Mutating a minibinder against a Marinobacterium stanieri acetyltransferase

The target is an acetyltransferase (GNAT) domain-containing protein from Marinobacterium stanieri, possibly just one domain of it, and the binder is a 79-residue miniprotein. All structures and binding outcomes here are computed predictions, not measurements.

Target sequence: MIRKAEARDAEAFCNVIRTSIIELCGLDHKGNKDILDEWLENKTVENCKKWILDECSNSFVAEKNGNIVGISHIGINGYLFLCYVLPCVKGLGIGGKLLSAAENSVTELGLMSISLQSTITAKGFYEHYGYIEDAELKNSLEYCKPIMK

Starting design: MSEEEKAKEILEEIYKKYGKEKVLEALKKRKPIKYKEGGKTYLVSVYKDKLYIEILDKFGSLQSYISVPLENLGIKIED

Predicted structure:
């Protein structure tokens, strides 16, 4: 079940982000401690609570059997900041539902497109959902999807 | 340094790079501006009566954000 994130979700929200980065994004960090430390530095419960409560963005959680197993976070400017699931639910379509909820939350704001920077790990995921790599340079990891009218 | 002062510094660097008139035109249309420096990405946008700067690290992760009333920056956006 997908729902809006609430302040009480901040710990689980943070855990999903950190666990997914550590366990699913090996292509990106390759187990390098310095890369992981820098990437995870601002992924704290306090920051997650701030992001969830931020009026200039929309945050979502996926619940399964009473547990939060996925999150997404999109700015009202059309920039998708976060879309992560726990390893235990990888490949079950939950990421797509979180992405759709985020996209739908900004569709009526007059935006031309939704933009993001993908991890290497998630390239196939975003391409599957209609995102196109936006840069002139190969392997930019910057993606864009037009908002259809 | 206050959020307002930091926002002004970031805007001045963006003005230098892209030209003040072009930057203000994009903000007037509520089009986000992407500015990269020092391994970070700054997304500058307008929502309601405020300017927002989202700061992304080199991994594309949201590090922090700044919000400042447009009035405090001398920026006018038409309805």
């Amino acid at each position: 079940m997908i729902r809006k994130a609430e302040a009480r979700d901040a710990e689980a929200f943070c855990n999903v982000i950190r666990t997914s980065i550590i366990e699913l994004c090996g292509l990106d960090h390759k187990g390098n401690k310095d890369i992981l430390d820098e990437w995870l530095e601002n992924k704290t419960v306090e920051n997650c609570k701030k992001w969830i409560l931020d009026e200039c963005s929309n945050s979502f959680v996926a619940e399964k059997n009473g547990n939060i197993v996925g999150i997404s976070h999109i700015g009202i400017n059309g920039y998708l900041f976060l879309c992560y699931v726990l390893p235990c639910v990888k490949g079950l379509g939950i990421g797509g539902k979180l992405l759709s909820a985020a996209e739908n939350s900004v569709t009526e704001l007059g935006l031309m497109s939704i933009s993001l920077q993908s991890t290497i790990t998630a390239k196939g995921f975003y391409e599957h959902y209609g995102y196109i790599e936006d840069a002139e340079l190969k392997n930019s990891l910057e993606y864009c999807k037009p908002i259809m009218k | 340094m206050s959020e307002e002062e930091k926002a002004k510094e970031i805007l001045e660097e963006i003005y230098k790079k892209y030209g003040k008139e072009k930057v203000l035109e994009a903000l007037k249309k509520r089009k986000p501006i992407k500015y990269k420096e020092g391994g970070k990405t700054y997304l500058v946008s307008v929502y309601k009566d405020k300017l927002y700067i989202e700061i992304l690290d080199k991994f594309g992760s949201l590090q922090s954000y700044i919000s400042v009333p447009l009035e405090n920056l001398g920026i006018k956006i038409e309805d």

The binder lays its strands and loops against the target. Its L43 and L56 rest on target Y79, while L56, E54 and L62 touch target F81. Binder F59 nestles against target I35, E38 and W39, and binder Y47 and Y52 meet target I76 and C56, respectively. Polar contacts include salt bridges from binder K34 and K36 to target E142, and a hydrogen bond from binder Y65 to target D54.

Each step mutates the incumbent, the best design so far, and is judged against it.

Step 1. The mutation is V to S at position 23, in the binder's second helix, where valine has no steady contact with the target. Predicted binding is essentially unchanged. Serine makes no contact either, which probably explains the indifference, and the starting design remains the incumbent.

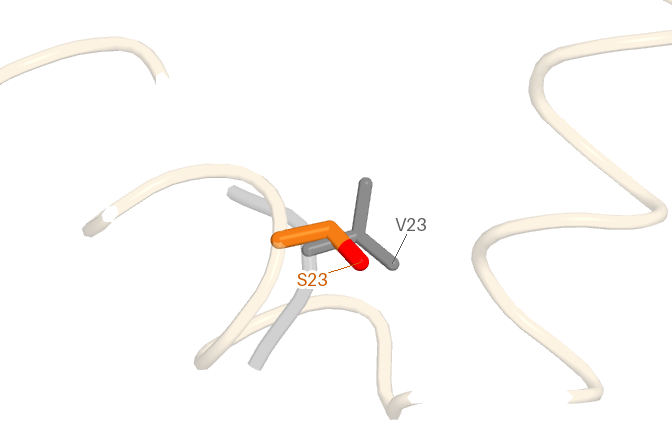
V to S at position 23, with the old side chain gray and the new one orange; target residues, blue in these close-ups, are too distant to appear here. Dashes in these pictures mark polar contacts in a single prediction; the text counts only contacts that most of the models share.

Step 2. Two mutations come together: K to E at position 36 and L to T at position 62. The lysine, on the first strand, pairs with target E142; the loop leucine touches target F81 and hydrogen-bonds through the backbone to target N42. The pair is predicted to diminish binding and is dropped. No reliable pose emerges, but glutamate could repel target E142, and threonine offers target F81 less nonpolar surface.

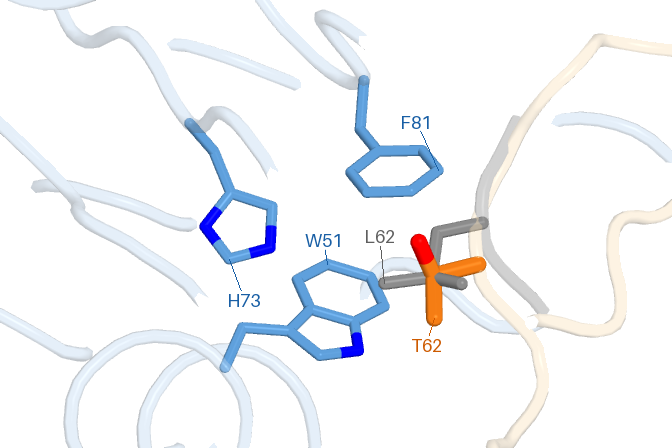
L to T at position 62, with target W51, H73 and F81.

Step 3. This step makes K to M at position 34, L to V at position 43 and G to P at position 60. K34 bridges to target E142, L43 on the second strand lies on target Y79, and the loop glycine grazes target F81 and Q117. Predicted binding diminishes sharply, and the variant is discarded. Its placement is too uncertain to read contacts from. Valine may fall short of the tyrosine, or proline may distort the loop, but the three effects cannot be separated.

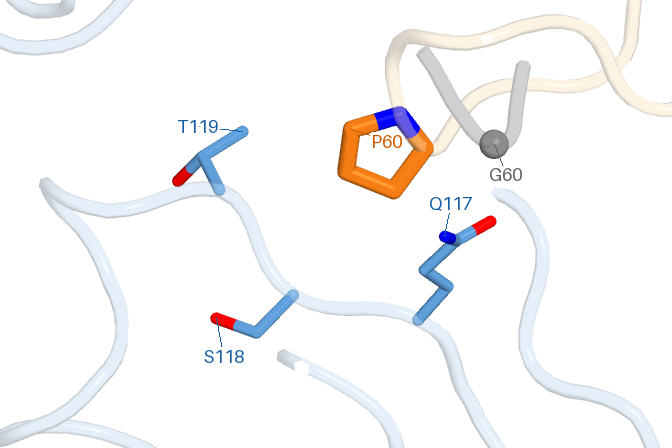
G to P at position 60, with target Q117, S118 and T119.

Step 4. Next come K to L at position 36, the partner of target E142, and F to Y at position 59, the loop residue against target I35, E38 and W39. Together they are predicted to diminish binding, so neither is kept. Tyrosine preserves the packing and adds a hydrogen bond to target E38, while leucine finds no steady partner. The lost salt bridge is a plausible cause, though the hydroxyl could carry a cost of its own.

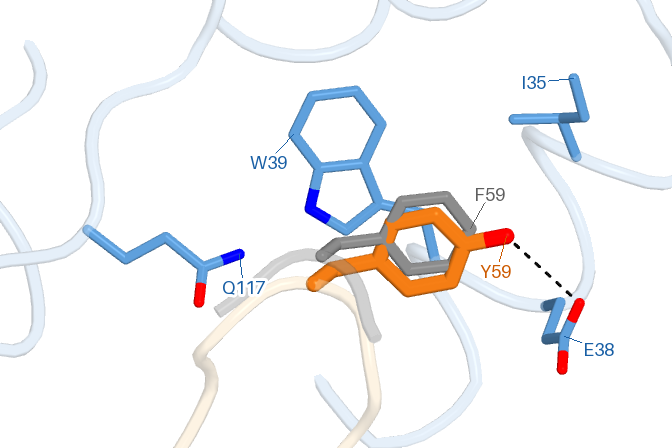
F to Y at position 59, with target I35, E38, W39 and Q117.

Step 5. The same sites change again, with K to A at position 36 and F to V at position 59, replacing the residues that meet target E142 and the patch around target W39. A large drop in predicted binding follows, leaving the incumbent in place. The pose is uncertain. Alanine cannot form a salt bridge, and valine probably covers much less of the patch than an aromatic ring does.

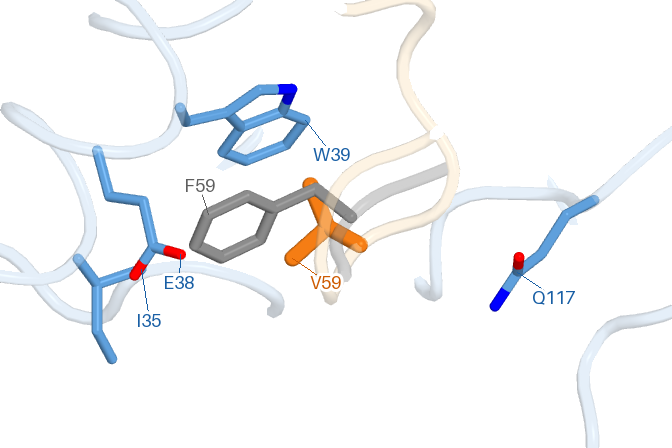
F to V at position 59, with target I35, E38, W39 and Q117.

Step 6. On the third strand, E to D at position 54 shortens a side chain that hydrogen-bonds to target N77 and touches target F81. Binding is predicted to stay about level. Aspartate keeps both contacts, suggesting that either acid fits, and the incumbent retains glutamate.

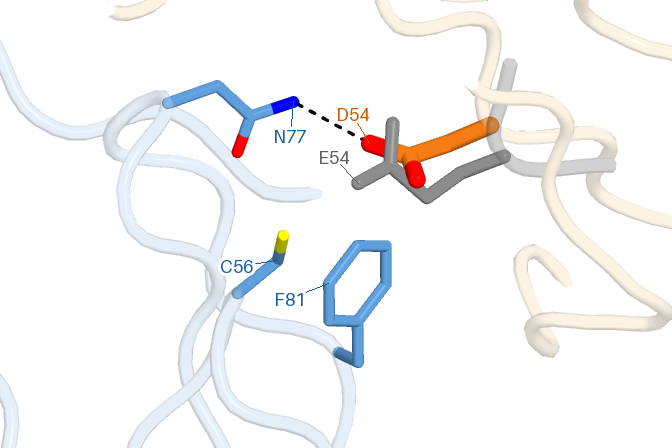
E to D at position 54, with target C56, N77 and F81.

Step 7. The mutation is P to L at position 32, a loop site where proline only brushes target N77. It is predicted to boost binding greatly, and this design becomes the incumbent. Leucine settles against target N77 and Y79. Its longer nonpolar side chain probably covers surface that proline's compact ring cannot reach, and as the only mutation it can take the credit.

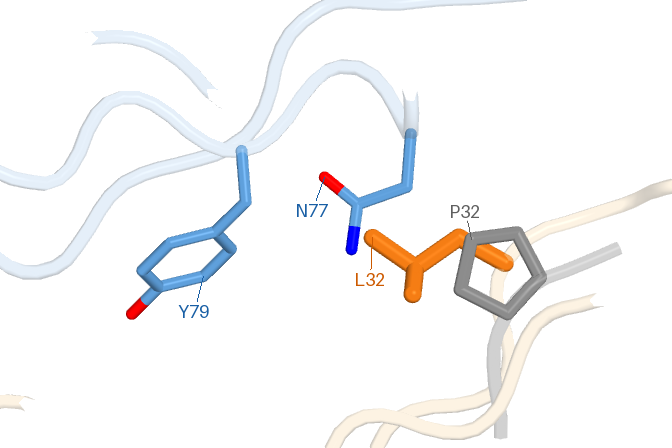
P to L at position 32, with target N77 and Y79.

Step 8. Here the mutations are K to I at position 34 and Y to R at position 65. The lysine pairs with target E142; the tyrosine, on the fourth strand, has no steady contact in the current incumbent. The combination is predicted to boost binding, and both carry forward. I34 joins the cluster on target Y79, while R65 forms a salt bridge with target D54 and lies against target C56. These gains seem to outweigh losing K34's salt bridge and binder L62's packing on target F81, though each mutation's share is unknown.

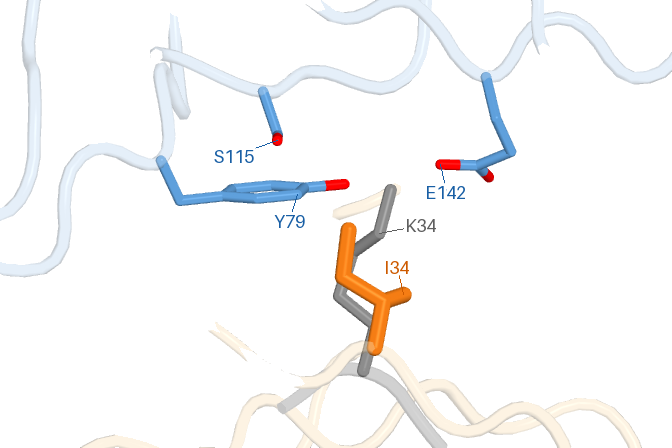
K to I at position 34, with target Y79, S115 and E142.

Step 9. Three loop sites change: R to T at position 30, L to I at position 32 and K to I at position 58. R30 skims target L111, L32 rests on target N77 and Y79, and K58 has a salt bridge to target E38 and a backbone hydrogen bond to target Q117. Predicted binding diminishes, and the set is rejected. T30 hydrogen-bonds to the backbone of target G110, I32 keeps leucine's partners, and I58 keeps the backbone bond. However, the salt bridge disappears and binder I34 leaves target Y79, either of which could explain the decline.

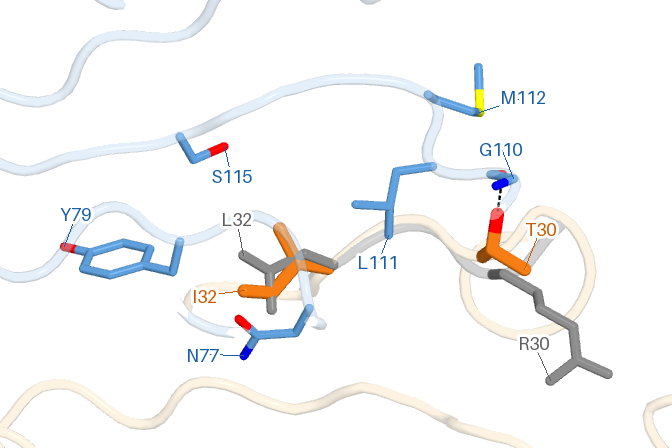
L to I at position 32 and R to T at position 30, with target N77, Y79, G110, L111, M112 and S115.

Step 10. This step pairs L to F at position 32, on target N77 and Y79, with T to H at position 41, a second-strand site that grazes target Q117. The result is a steep fall in predicted binding, so the incumbent stands. F32 extends to target G78 and S115, H41 hydrogen-bonds to target Q117, and binder S45 to target N77. Yet binder I34 loses target Y79 and binder L43 loses target F81. The new contacts may come at the price of disturbing better-fitting neighbors.

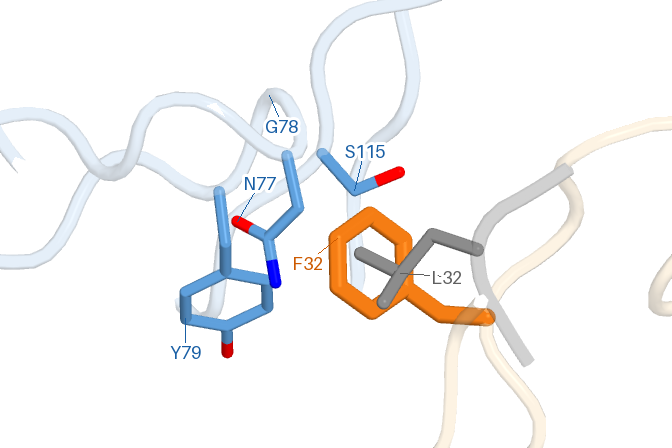
L to F at position 32, with target N77, G78, Y79 and S115.

Step 11. The mutations are L to Y at position 32 and L to Q at position 43. Both leucines touch target Y79, with L32 also on target N77 and L43 on target F81. They are predicted to diminish binding severely and are set aside. Y32 keeps the same partners, but Q43 holds only target Y79. Binder I34 again loses that ring, although binder L62 regains target F81. Crowding by tyrosine and a polar amide in a nonpolar cluster are both plausible causes.

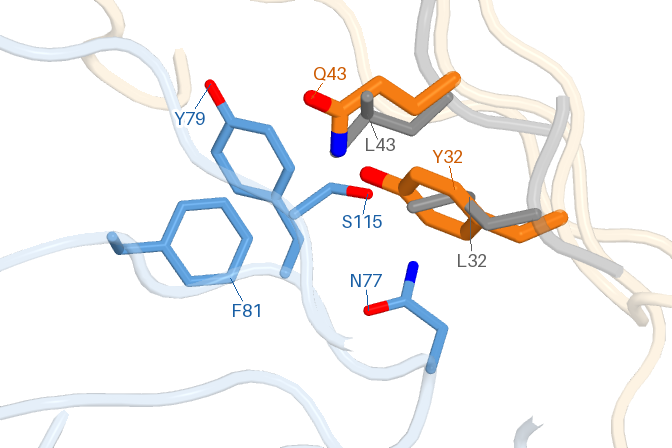
L to Y at position 32 and L to Q at position 43, with target N77, Y79, F81 and S115.

Step 12. In the second helix, K to A at position 29 replaces a lysine with no steady target partner. The prediction barely moves, and the lysine stays. Alanine only grazes target M112, apparently too lightly to matter.

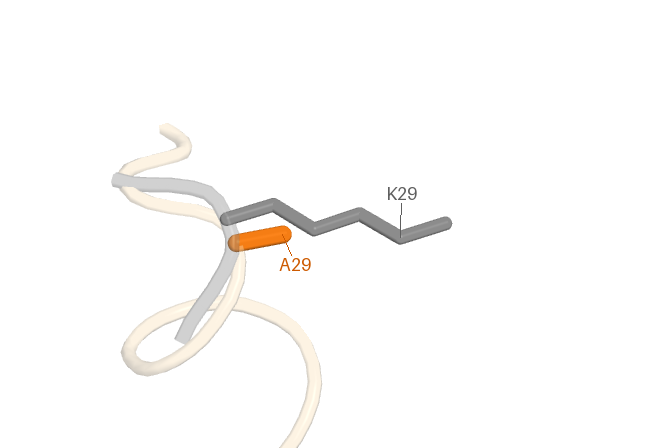
K to A at position 29, with no target residue near enough to draw.

Step 13. Three mutations arrive together: Y to M at position 52, L to F at position 62 and S to E at position 64. In the incumbent, Y52 and S64, on the third and fourth strands, lack steady contacts, and L62 only brushes target N42 and F81. The trio is predicted to boost binding and becomes the incumbent. M52 packs against target C56, and F62 against target F81, with a backbone hydrogen bond to target N42. E64 has no steady partner. Better nonpolar packing is the likely reason, though no mutation is tested alone.

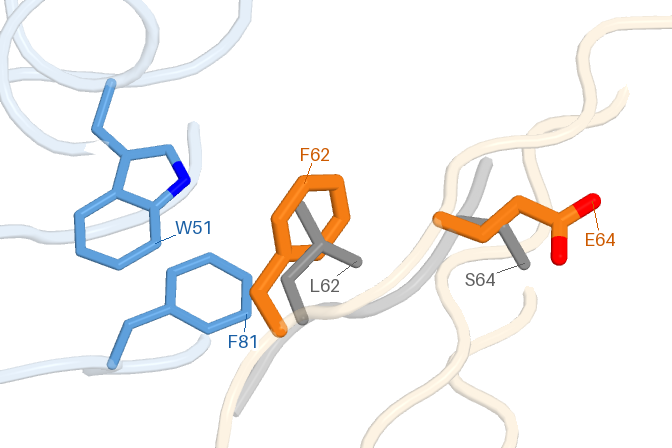
L to F at position 62 and S to E at position 64, with target W51 and F81.

Step 14. The mutation K to R at position 29 revisits the helix lysine that has no lasting target contact. Predicted binding holds about steady, and the incumbent is unchanged. Like alanine, arginine merely skims target M112, so this site seems peripheral.

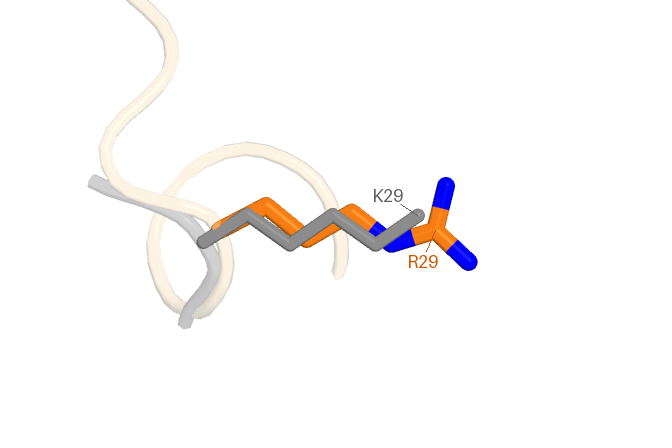
K to R at position 29, with no target residue close enough to show.

Step 15. In the first helix, Y to F at position 18 removes the hydroxyl from a residue without steady target contact. No appreciable change in binding is predicted, and tyrosine is retained. Phenylalanine likewise finds no partner, so the hydroxyl probably matters little to the interface.

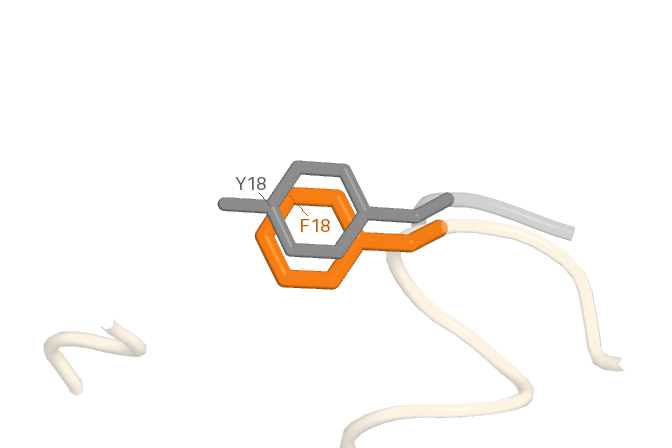
Y to F at position 18, with no target residue within drawing distance.

Step 16. On the fourth strand, Q to M at position 63 replaces a glutamine that lightly touches target N42. This is predicted to diminish binding and is not kept. Methionine makes no steady contact, and neighboring binder F62 loses its packing on target F81. The glutamine may help position that ring despite touching so little itself.

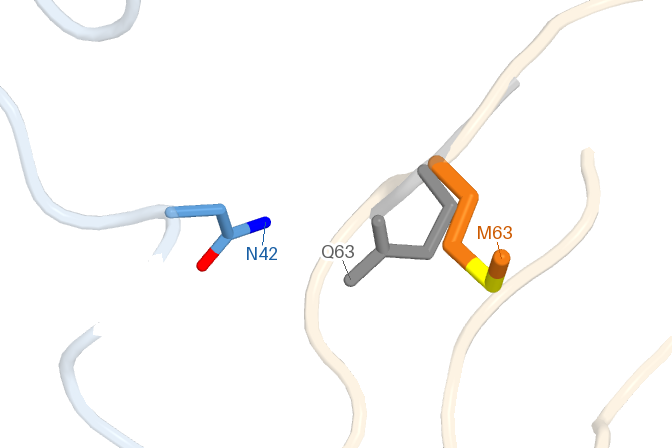
Q to M at position 63, with target N42.

Step 17. The mutations are L to Y at position 32, E to D at position 54 and L to I at position 56. L32 lies on target N77 and Y79, E54 hydrogen-bonds to target N77, and L56 on the third strand covers target Y79 and F81. Predicted binding diminishes, so the incumbent stays. Y32 trades its packing for a hydrogen bond to target S115, I56 keeps leucine's partners, and the new aspartate holds target N77 and touches target F81. Binder D57 and F62 gain polar links to target K43, and binder S61 to target W39. Meanwhile, binder I34 loses target Y79, and binder K36 loses its hydrogen bond to target Q117 and its packing on target E142. Since aspartate alone was neutral earlier, the other mutations are likelier causes.

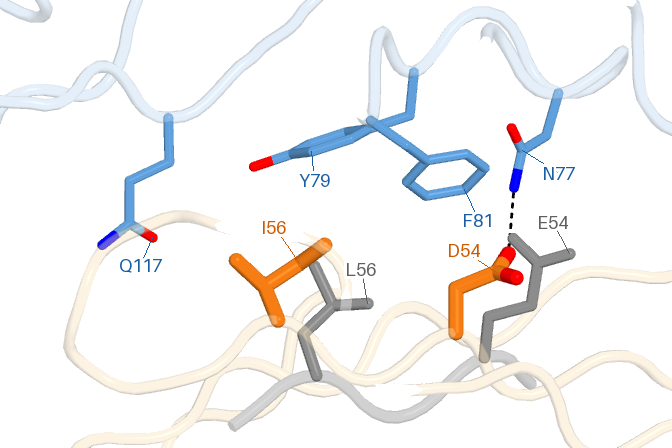
L to I at position 56 and E to D at position 54, with target N77, Y79, F81 and Q117.

The best design overall comes from step 13 and carries L32, I34, M52, F62, E64 and R65. It is predicted to bind far better than the start, with a confidently modelled interface.

Final design: MSEEEKAKEILEEIYKKYGKEKVLEALKKRKLIIYKEGGKTYLVSVYKDKLMIEILDKFGSFQERISVPLENLGIKIED

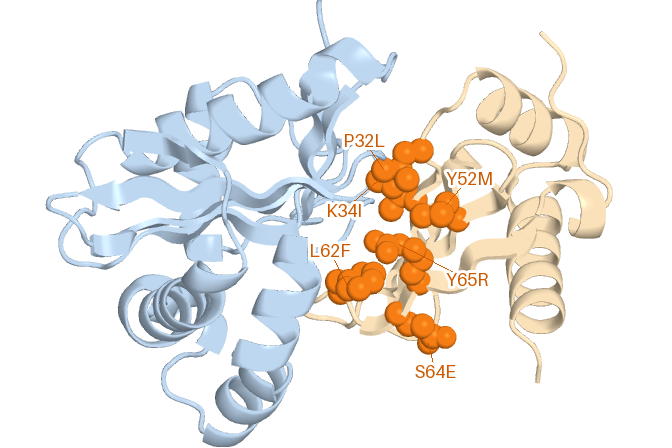
The whole final complex, with the target pale blue, the binder pale orange and side chains that differ from the start as orange spheres.

The predictions favor a binder that covers target Y79 and F81 with well-fitted nonpolar side chains: leucine at positions 32, 43 and 56, isoleucine at 34 and phenylalanine at 62. Leucine at 32 has the clearest support. Every replacement for it, always made alongside other mutations, coincides with binder I34 losing target Y79 and with weaker predicted binding. Binder F59 covers target I35, E38 and W39, while binder Y47 and M52 cover target I76 and C56.

Around this core, the predictions favor positive charges facing the target's acids: binder K36 at target E142, K58 at target E38 and R65 at target D54. Binder position 54 accepts either acid for its hydrogen bond to target N77, binder S61 bonds to target K43, and Q63 appears to support F62. The helix mutations at positions 18, 23 and 29 make little difference.

Although the evidence comes from combined mutations, the predictions argue against aromatic rings at 32, removing the charge at 36, smaller or polar residues at 43, 59 and 62, and proline at 60. They also warn against gaining hydrogen bonds at the expense of the packing on target Y79 and F81.